Researcher: The target is cofilin, an actin-binding protein, with this sequence: MEYVLLSRSGVAVADASLGAFNDLKLGKKYKFIIFKLNDSKTEIVVEETSTEQDYDAFLEKLPENDCKYAIYDFEYEIGNGEGKRSKIVFFTWSPDTAPIRAKMVYASSKDALRKALNGISTDIQGTDFSEVAYESVLETVSRGAGSH

The starting design is an antibody Fv: VH: DVQLQESGPSLVKPSQTLSLTCSVTGDSIKNKFWSWIRKFPGNRLEYMGFVKSSGQLYYNPSLKSRISITRDTSKNQYYLDLNSVTTEDTATYYCANRSLKYWGQGTLVTVSA VL: DIVLTQSPATLSVTPGNSVSLSCRASQSIGSQLHWYQQKSHESPRLLIKYASQLMSGIPSRFSGSGSGTDFTLSINSVETEDFGMYFCQQSLGILRTFGGGTKLEIK

A model of the two together, with the target as the first chain:
Amino acid sequence: MEYVLLSRSGVAVADASLGAFNDLKLGKKYKFIIFKLNDSKTEIVVEETSTEQDYDAFLEKLPENDCKYAIYDFEYEIGNGEGKRSKIVFFTWSPDTAPIRAKMVYASSKDALRKALNGISTDIQGTDFSEVAYESVLETVSRGAGSH
Amino acid sequence: DVQLQESGPSLVKPSQTLSLTCSVTGDSIKNKFWSWIRKFPGNRLEYMGFVKSSGQLYYNPSLKSRISITRDTSKNQYYLDLNSVTTEDTATYYCANRSLKYWGQGTLVTVSA
Amino acid sequence: DIVLTQSPATLSVTPGNSVSLSCRASQSIGSQLHWYQQKSHESPRLLIKYASQLMSGIPSRFSGSGSGTDFTLSINSVETEDFGMYFCQQSLGILRTFGGGTKLEIK
């Protein structure tokens, strides 16, 4: 079998994936979306949508031995009673125990999804639960929120 | 839906290890986070710790030298071991999921001097 | 640790009257506050999640309010089945913590 050099833009984004993202972003219909590559690794598809507000419900969707992408409508409070903010956070889940080939395919396919999803303010790469813990994400979105 | 059931001895002597089993039905424990909680006489609730889907653990710092949580995904069970117990460990012990929506019935464990 | 302080410790009420139970957090927890009922010899029952979201199957006489550090559980027209312990619980910290409870008893 010949080794084939794959381009980073060889993966398509399913219409349902764009629809679910727009429902989250514009309609506030979902709290988070889990994406995966289909079995043939040719298309990024929705695995699950959820309205659960508990962040640990989201973390429970991140498998220890496989890769995922995710979108989370991350709501947080600003200190001093300035009220709530929300940021749409893009996750690349690539745990150390995932197969090497899965990690490579998800890394090379990330840009196809990321470019198709408008309005994402923060990217998080997670290899274990400490990197995607609520407090870690809060620090990142607060730092990247800008100073408007 | 998810159901949880605690099992184990109701009486443990001081200095021994308290060992409990949580049997889970209605869902696989493999991909979820699972907790142990206890309620002391006088109605104080204490979160003891949980196990993540990766097998990683979190323990309440007040217990971390004495507590062990393990699981057996083939039996769909997870376990609590609490070492070197004293009468202060007398409590009703609960297993629950991470969000604390689903609880077992609770089991009273008495540590008798 | 995030400390939750419930007041009052005991609340005596005549059925038909309305009551409010208080939970105060030692730091801001946003809306990460949940309310439980526990009757004798039963496990805790989740009544309200995220400060104000009533769980399915819970009577509409229960309601929750608040955010940040100050939270309230309200019971409109208390019924005899409502007597028991009420706990608040926070889910912001990795270490979940509970309030000391309010005992709701018949006057």
């Amino acid at each position: 079998m010949e080794y084939v050099l794959l381009s980073r833009s060889g993966v398509a984004v399913a219409d349902a994936s764009l629809g679910a993202f727009n429902d989250l972003k514009l309609g506030k219909k979902y709290k988070f979306i889990i994406f995966k590559l289909n079995d043939s690794k040719t298309e990024i598809v929705v695995e699950e949508t959820s309205t659960e507000q508990d962040y640990d419900a989201f973390l429970e969707k991140l498998p220890e031995n496989d890769c995922k992408y995710a979108i989370y409508d991350f709501e947080y409070e600003i200190g001093n009673g300035e009220g709530k903010r929300s940021k749409i956070v893009f996750f690349t889940w690539s745990p150390d125990t995932a197969p090497i080939r899965a990690k490579m395919v998800y890394a090379s396919s990330k840009d196809a999804l990321r470019k198709a999803l408008n309005g994402i303010s923060t990217d998080i790469q997670g290899t274990d639960f400490s990197e995607v813990a609520y407090e870690s994400v809060l620090e990142t979105v607060s730092r990247g929120a800008g100073s408007h | 839906d998810v159901q949880l059931q605690e099992s184990g001895p109701s009486l443990v002597k001081p200095s021994q290890t308290l060992s409990l089993t949580c049997s889970v039905t209605g869902d696989s424990i493999k991909n979820k986070f699972w907790s142990w909680i206890r309620k002391f006489p006088g109605n104080r609730l204490e979160y003891m710790g949980f196990v993540k889907s990766s097998g990683q653990l979190y323990y309440n710092p007040s217990l971390k030298s004495r507590i062990s949580i393990t699981r057996d995904t083939s039996k769909n069970q997870y376990y609590l071991d609490l070492n070197s117990v004293t009468t202060e460990d007398t409590a009703t012990y609960y297993c629950a999921n991470r969000s604390l929506k689903y609880w077992g019935q609770g089991t009273l464990v008495t540590v008798s001097a | 640790d995030i400390v939750l302080t419930q007041s009052p410790a005991t609340l005596s009420v005549t059925p038909g009257n309305s009551v409010s139970l208080s939970c105060r957090a030692s730091q801001s927890i946003g809306s990460q506050l949940h309310w439980y009922q526990q009757k004798s010899h039963e496990s805790p029952r989740l009544l309200i999640k995220y400060a104000s979201q009533l769980m399915s199957g819970i009577p509409s006489r229960f309601s929750g309010s608040g955010s940040g550090t100050d939270f309230t559980l309200s019971i409109n027209s208390v019924e005899t089945e409502d007597f028991g312990m009420y706990f608040c619980q926070q889910s912001l910290g990795i270490l979940r913590t509970f309030g000391g409870g309010t005992k709701l008893e018949i006057k």

How does it sit on the target?

Modeller: Every structure and binding effect here is computed, and none is measured. H: and L: mark the antibody's heavy and light chains, each numbered sequentially; unprefixed residues are cofilin's.

H:Phe33 rests against Leu59, Glu60 and Phe129, and H:Lys52 and H:Ser54 also meet Phe129. H:Arg98 and L:Arg96 form salt bridges with Asp56, on a helix. L:Tyr50 lies against Gln53 and Asp54, and L:Leu92 against Tyr134. This is our template, until a better mutant replaces it.

Researcher: What happens with L:serine 28 to tyrosine, L:glycine 93 to aspartate and L:arginine 96 to lysine?

Modeller: Predicted binding is greatly reduced. In the template, L:Ser28 hydrogen-bonds to Glu77, L:Gly93 grazes Glu135 and L:Arg96 pairs with Asp56. The mutant cannot be placed reliably, so its contacts are unknown and no single mutation can be blamed.

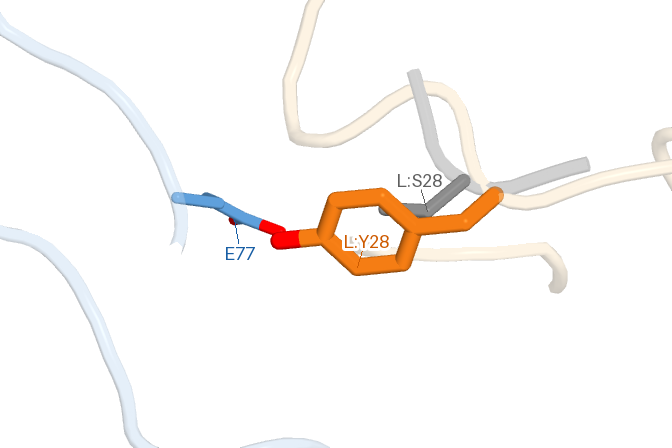
L:serine 28 to tyrosine near Glu77, overlaid on the template's pose, with the old side chain gray, the new one orange and the target blue. Here and below, any dashes link polar atoms that lie close in one sampled model; the text follows the consensus of the predictions, so the two can differ.

Researcher: And L:tyrosine 50 to tryptophan, in CDR-L2?

Modeller: It is predicted to bind far worse. The tyrosine packs against Gln53 and Asp54 and hydrogen-bonds to the Asp54 backbone. Tryptophan is bulkier and lacks the hydroxyl, so it may fit poorly, but there is no dependable pose to show this.

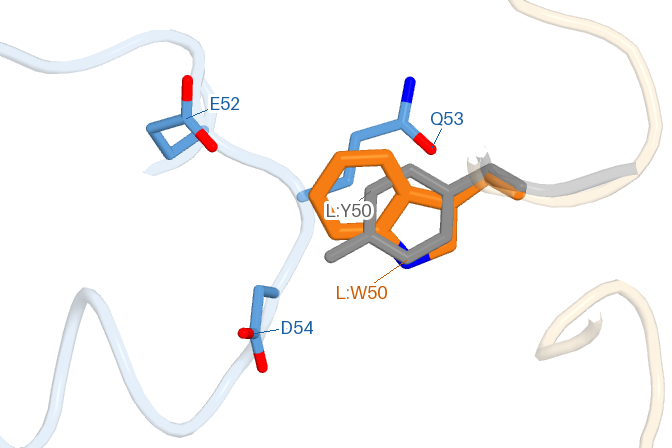
L:tyrosine 50 to tryptophan, overlaid on the template's pose beside Glu52, Gln53 and Asp54.

Researcher: What about H:phenylalanine 33 to leucine, in CDR-H1?

Modeller: The modelled interface deteriorates sharply, and the antibody's placement becomes uncertain. Phenylalanine spans Leu59, Glu60 and Phe129, and this template may depend on packing that the smaller leucine cannot supply.

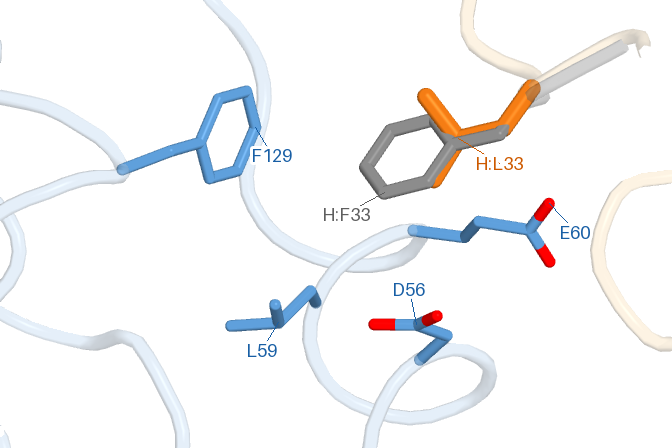
H:phenylalanine 33 to leucine, overlaid on the template's pose beside Asp56, Leu59, Glu60 and Phe129.

Researcher: What does H:glycine 55 to alanine do in CDR-H2?

Modeller: Predicted binding is improved, and this becomes the template. Glycine has no stable contact, and alanine only brushes Glu64, Asp128 and Phe129, but the pose shifts. H:Phe50 takes over from H:Lys52 and H:Ser54 against Phe129, while H:Lys52 meets Glu60 and hydrogen-bonds to the Leu59 backbone. L:Ser28 loses its bond to Glu77. Alanine restricts backbone flexibility, which may favor this arrangement.

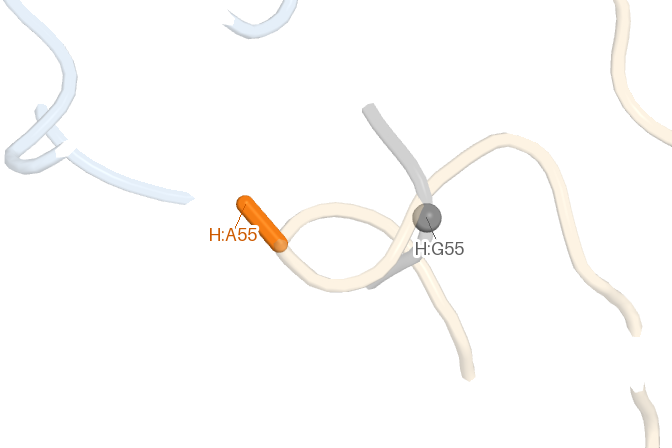
H:glycine 55 to alanine, with the old binder overlaid on the new pose.

Researcher: How about H:serine 53 to glycine, H:serine 54 to alanine and L:leucine 92 to histidine?

Modeller: The modelled interface improves, and all three are carried forward. H:Gly53 touches Glu64 less than serine does, while H:Ala54 keeps a hydrogen bond to it, using its backbone. In CDR-L3, L:His92 retains Tyr134 and adds Glu135, and elsewhere L:Tyr50 gains packing against Asp54. The mutations' separate contributions are unknown.

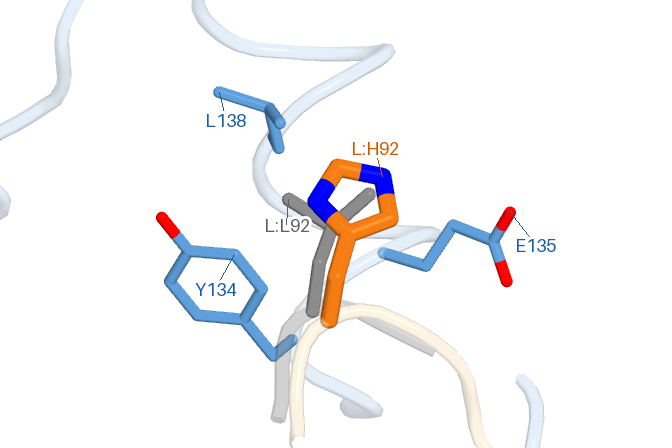
L:leucine 92 to histidine, with Tyr134, Glu135 and Leu138.

Researcher: And L:glutamine 32 to arginine, in CDR-L1?

Modeller: Predicted binding is essentially unchanged, so the template stays. Both side chains lie against Tyr134, and the added charge finds no evident partner.

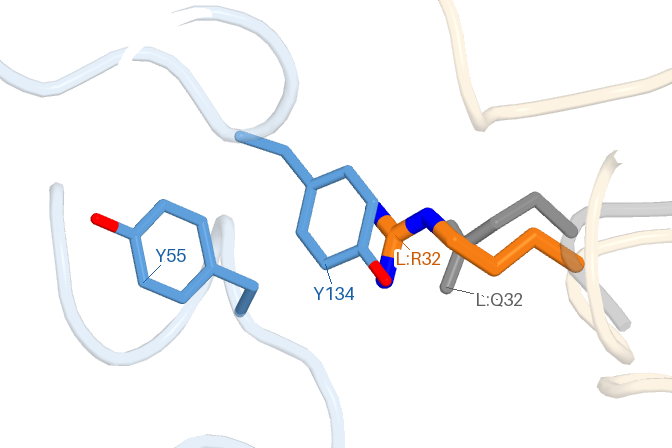
L:glutamine 32 to arginine, with Tyr55 and Tyr134.

Researcher: What of L:tyrosine 50 to glutamine, L:serine 91 to alanine and L:glycine 93 to aspartate?

Modeller: This mutant is predicted to bind far worse. L:Gln50 loses the tyrosine's hydrogen bond and packing with Asp54, and L:Ala91 loses a faint touch on Tyr134. L:Asp93 brings negative charge close to Glu135, while L:Ile94 trades Ala133 for Glu135. Lost contact and repulsion could both contribute.

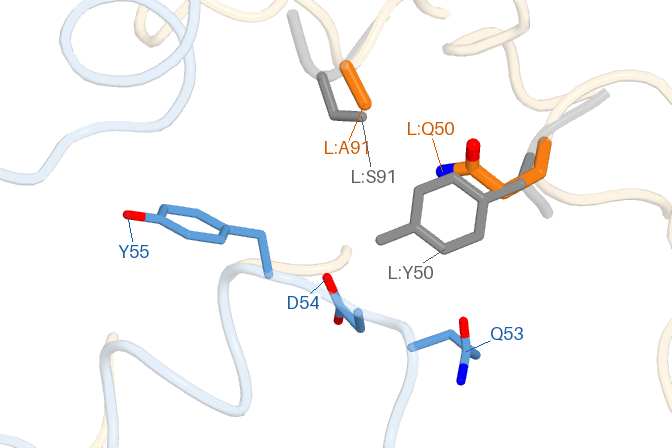
L:tyrosine 50 to glutamine and L:serine 91 to alanine, with Gln53, Asp54 and Tyr55.

Researcher: Suppose we combine H:glycine 53 to tyrosine, L:tyrosine 50 to asparagine and L:histidine 92 to tyrosine?

Modeller: Predicted binding is much reduced, despite several new contacts. H:Tyr53 lies against Pro63 and Glu64 and hydrogen-bonds to the Leu62 backbone, H:Asn31 engages the same loop, and L:Lys49 pairs with Glu52. L:Tyr92 keeps Tyr134 but exchanges Glu135 for Leu138. L:Asn50, however, loses Asp54 and merely grazes Gln53. That loss is a plausible cause, though it is not isolated.

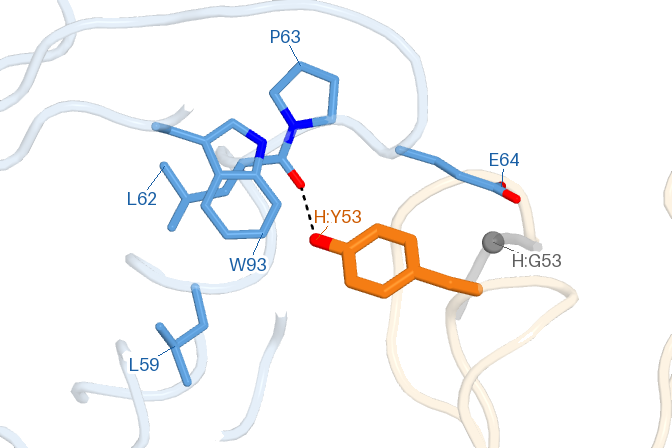
H:glycine 53 to tyrosine, with Leu62, Pro63 and Glu64.

Researcher: What about H:asparagine 31 to leucine?

Modeller: The modelled interface holds about level, and the mutation is not kept. This CDR-H1 asparagine only skims Glu60, Pro63 and Glu64, and leucine skims just Glu60, so little seems to be at stake.

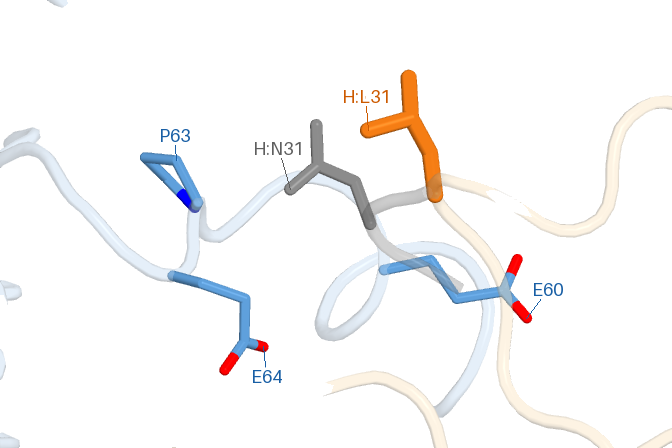
H:asparagine 31 to leucine, with Glu60, Pro63 and Glu64.

Researcher: And H:alanine 55 to asparagine?

Modeller: It is predicted to bind about as well, so alanine stays. A glancing contact with Thr97 becomes a hydrogen bond, which may only repay the cost of taking the amide out of water.

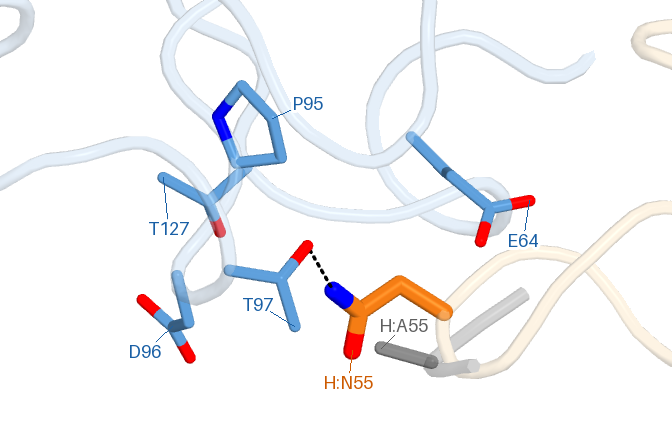
H:alanine 55 to asparagine, with Pro95, Asp96 and Thr97.

Researcher: How does H:glutamine 56 to arginine fare?

Modeller: Predicted binding is reduced. Glutamine sits loosely among Leu62, Pro63, Glu64, Trp93 and Phe129. Arginine hydrogen-bonds to the Thr127 backbone and lies along Asp128 and Phe129, but H:Phe50 loses Phe129, and L:Ile94 loses both Phe129 and Ala133. The longer side chain seems to gain its contacts at other residues' expense.

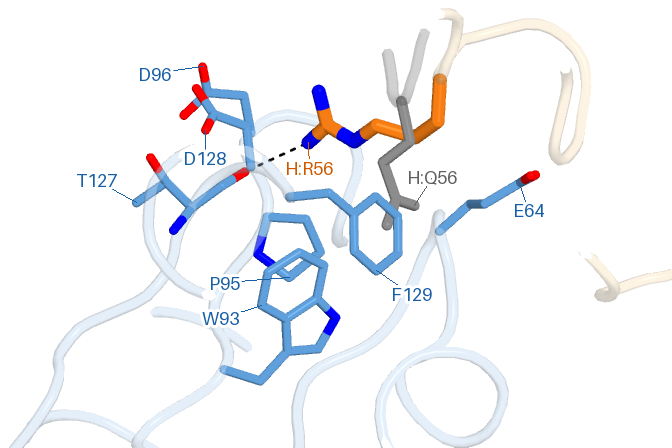
H:glutamine 56 to arginine, with Trp93, Thr127, Asp128 and Phe129.

Researcher: What happens with H:glycine 53 to aspartate?

Modeller: The modelled interface improves, giving a new template. Aspartate packs against Glu64, which glycine hardly reaches, but their like charges make that a poor explanation. The benefit may lie nearby: H:Ala55 now meets Trp93 and forms a backbone-to-backbone hydrogen bond with Phe129, and H:Gln56 bonds to the Leu59 backbone. H:Phe33 loses its backbone bond to Glu60.

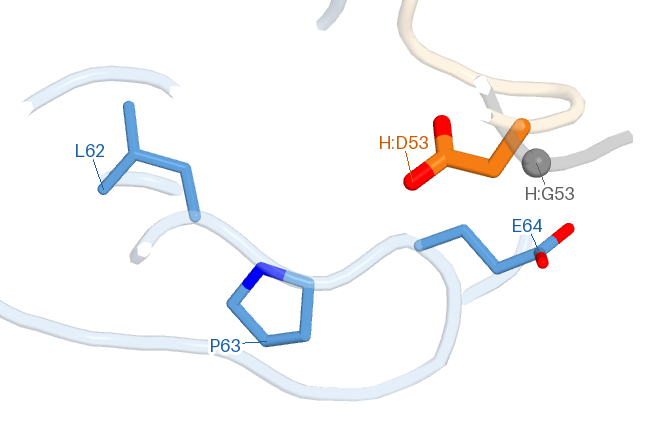
H:glycine 53 to aspartate, with Leu62, Pro63 and Glu64.

Researcher: And H:aspartate 53 to glycine, H:glutamine 56 to phenylalanine and L:histidine 92 to phenylalanine?

Modeller: The modelled interface deteriorates greatly. H:Gly53 nearly loses Glu64. H:Phe56 lies against Leu62, Trp93 and Phe129, but its ring cannot reproduce glutamine's hydrogen bonds to the Leu59 and Leu62 backbones. L:Phe92 exchanges Glu135 for Tyr134 and Leu138. H:Phe33 and H:Lys52 regain hydrogen bonds, yet H:Phe33 loses Phe129, L:Ser31 loses Glu77 and L:Gln32 loses Tyr134. Hydrophobic packing may not compensate for these losses, though the blame cannot be apportioned.

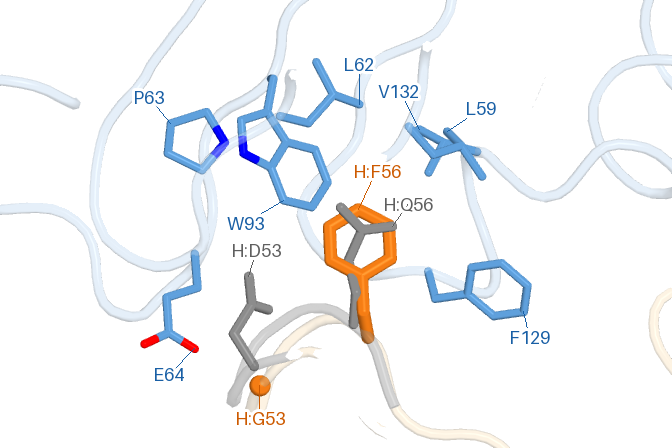
H:glutamine 56 to phenylalanine and H:aspartate 53 to glycine, with Leu59, Leu62, Glu64, Trp93 and Phe129.

Researcher: What about H:phenylalanine 33 to leucine, L:glutamine 32 to arginine and L:isoleucine 94 to lysine?

Modeller: This mutant is predicted to bind better, and all three are kept. H:Leu33 gives up Leu59 and Phe129, but stays against Glu60 and bonds to it through its backbone. L:Arg32 retains Tyr134. L:Lys94 preserves isoleucine's contacts with Phe129, Ala133 and Glu135, adding packing against Ser130 and a hydrogen bond to Ser136. H:Gln56 now packs against Leu59 and H:Tyr58 against Phe129, which may explain why leucine is tolerated here but not in the starting design. No one mutation can take the credit.

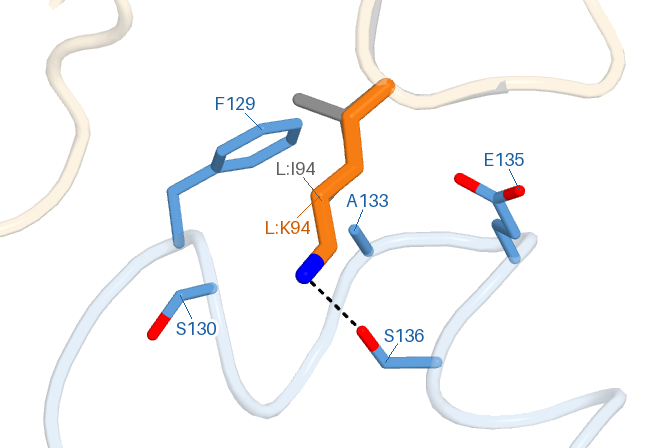
L:isoleucine 94 to lysine, with Phe129, Ser130, Ala133, Glu135 and Ser136.

Researcher: Which design is best overall?

Modeller: That last mutant, which has a confidently modelled interface and is predicted to bind far better than the start: VH: DVQLQESGPSLVKPSQTLSLTCSVTGDSIKNKLWSWIRKFPGNRLEYMGFVKDAAQLYYNPSLKSRISITRDTSKNQYYLDLNSVTTEDTATYYCANRSLKYWGQGTLVTVSA VL: DIVLTQSPATLSVTPGNSVSLSCRASQSIGSRLHWYQQKSHESPRLLIKYASQLMSGIPSRFSGSGSGTDFTLSINSVETEDFGMYFCQQSHGKLRTFGGGTKLEIK

It carries H:Leu33, H:Asp53, H:Ala54, H:Ala55, L:Arg32, L:His92 and L:Lys94.

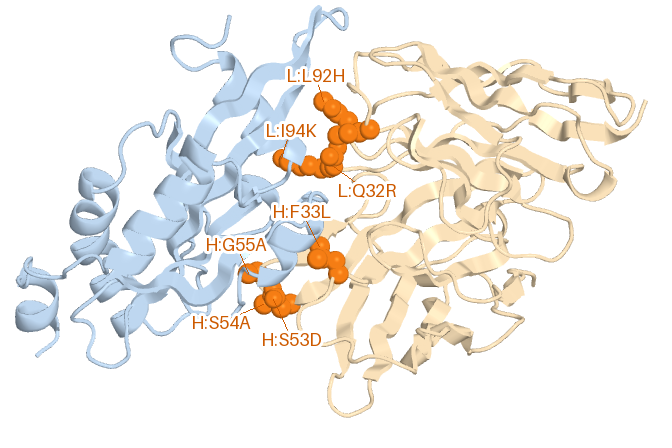
The final complex, with cofilin pale blue, the antibody pale orange and side chains that differ from the start as orange spheres.

Researcher: So what does cofilin want from a binder?

Modeller: The predictions favor packing around Phe129, here from the rings of H:Phe50 and H:Tyr58 and the long side chain of L:Lys94. In CDR-H2 they favor small H:Ala55 against Trp93, an amide at H:Gln56 to bond with the target's backbone, and H:Asp53 despite its charge. The alanine and aspartate each improve predicted binding as single mutations. Cofilin's acids are met by arginines, H:Arg98 and L:Arg96 at Asp56 and framework H:Arg71 at Glu64, although none is varied alone.

The predictions also favor keeping L:Tyr50 at Asp54: every mutant replacing it fares far worse, though only tryptophan is isolated. They argue against arginine in place of H:Gln56 and, from combined mutations only, against phenylalanine there or aspartate in place of L:Gly93. Shrinking H:Phe33 looks tolerable only when other residues cover Leu59 and Phe129.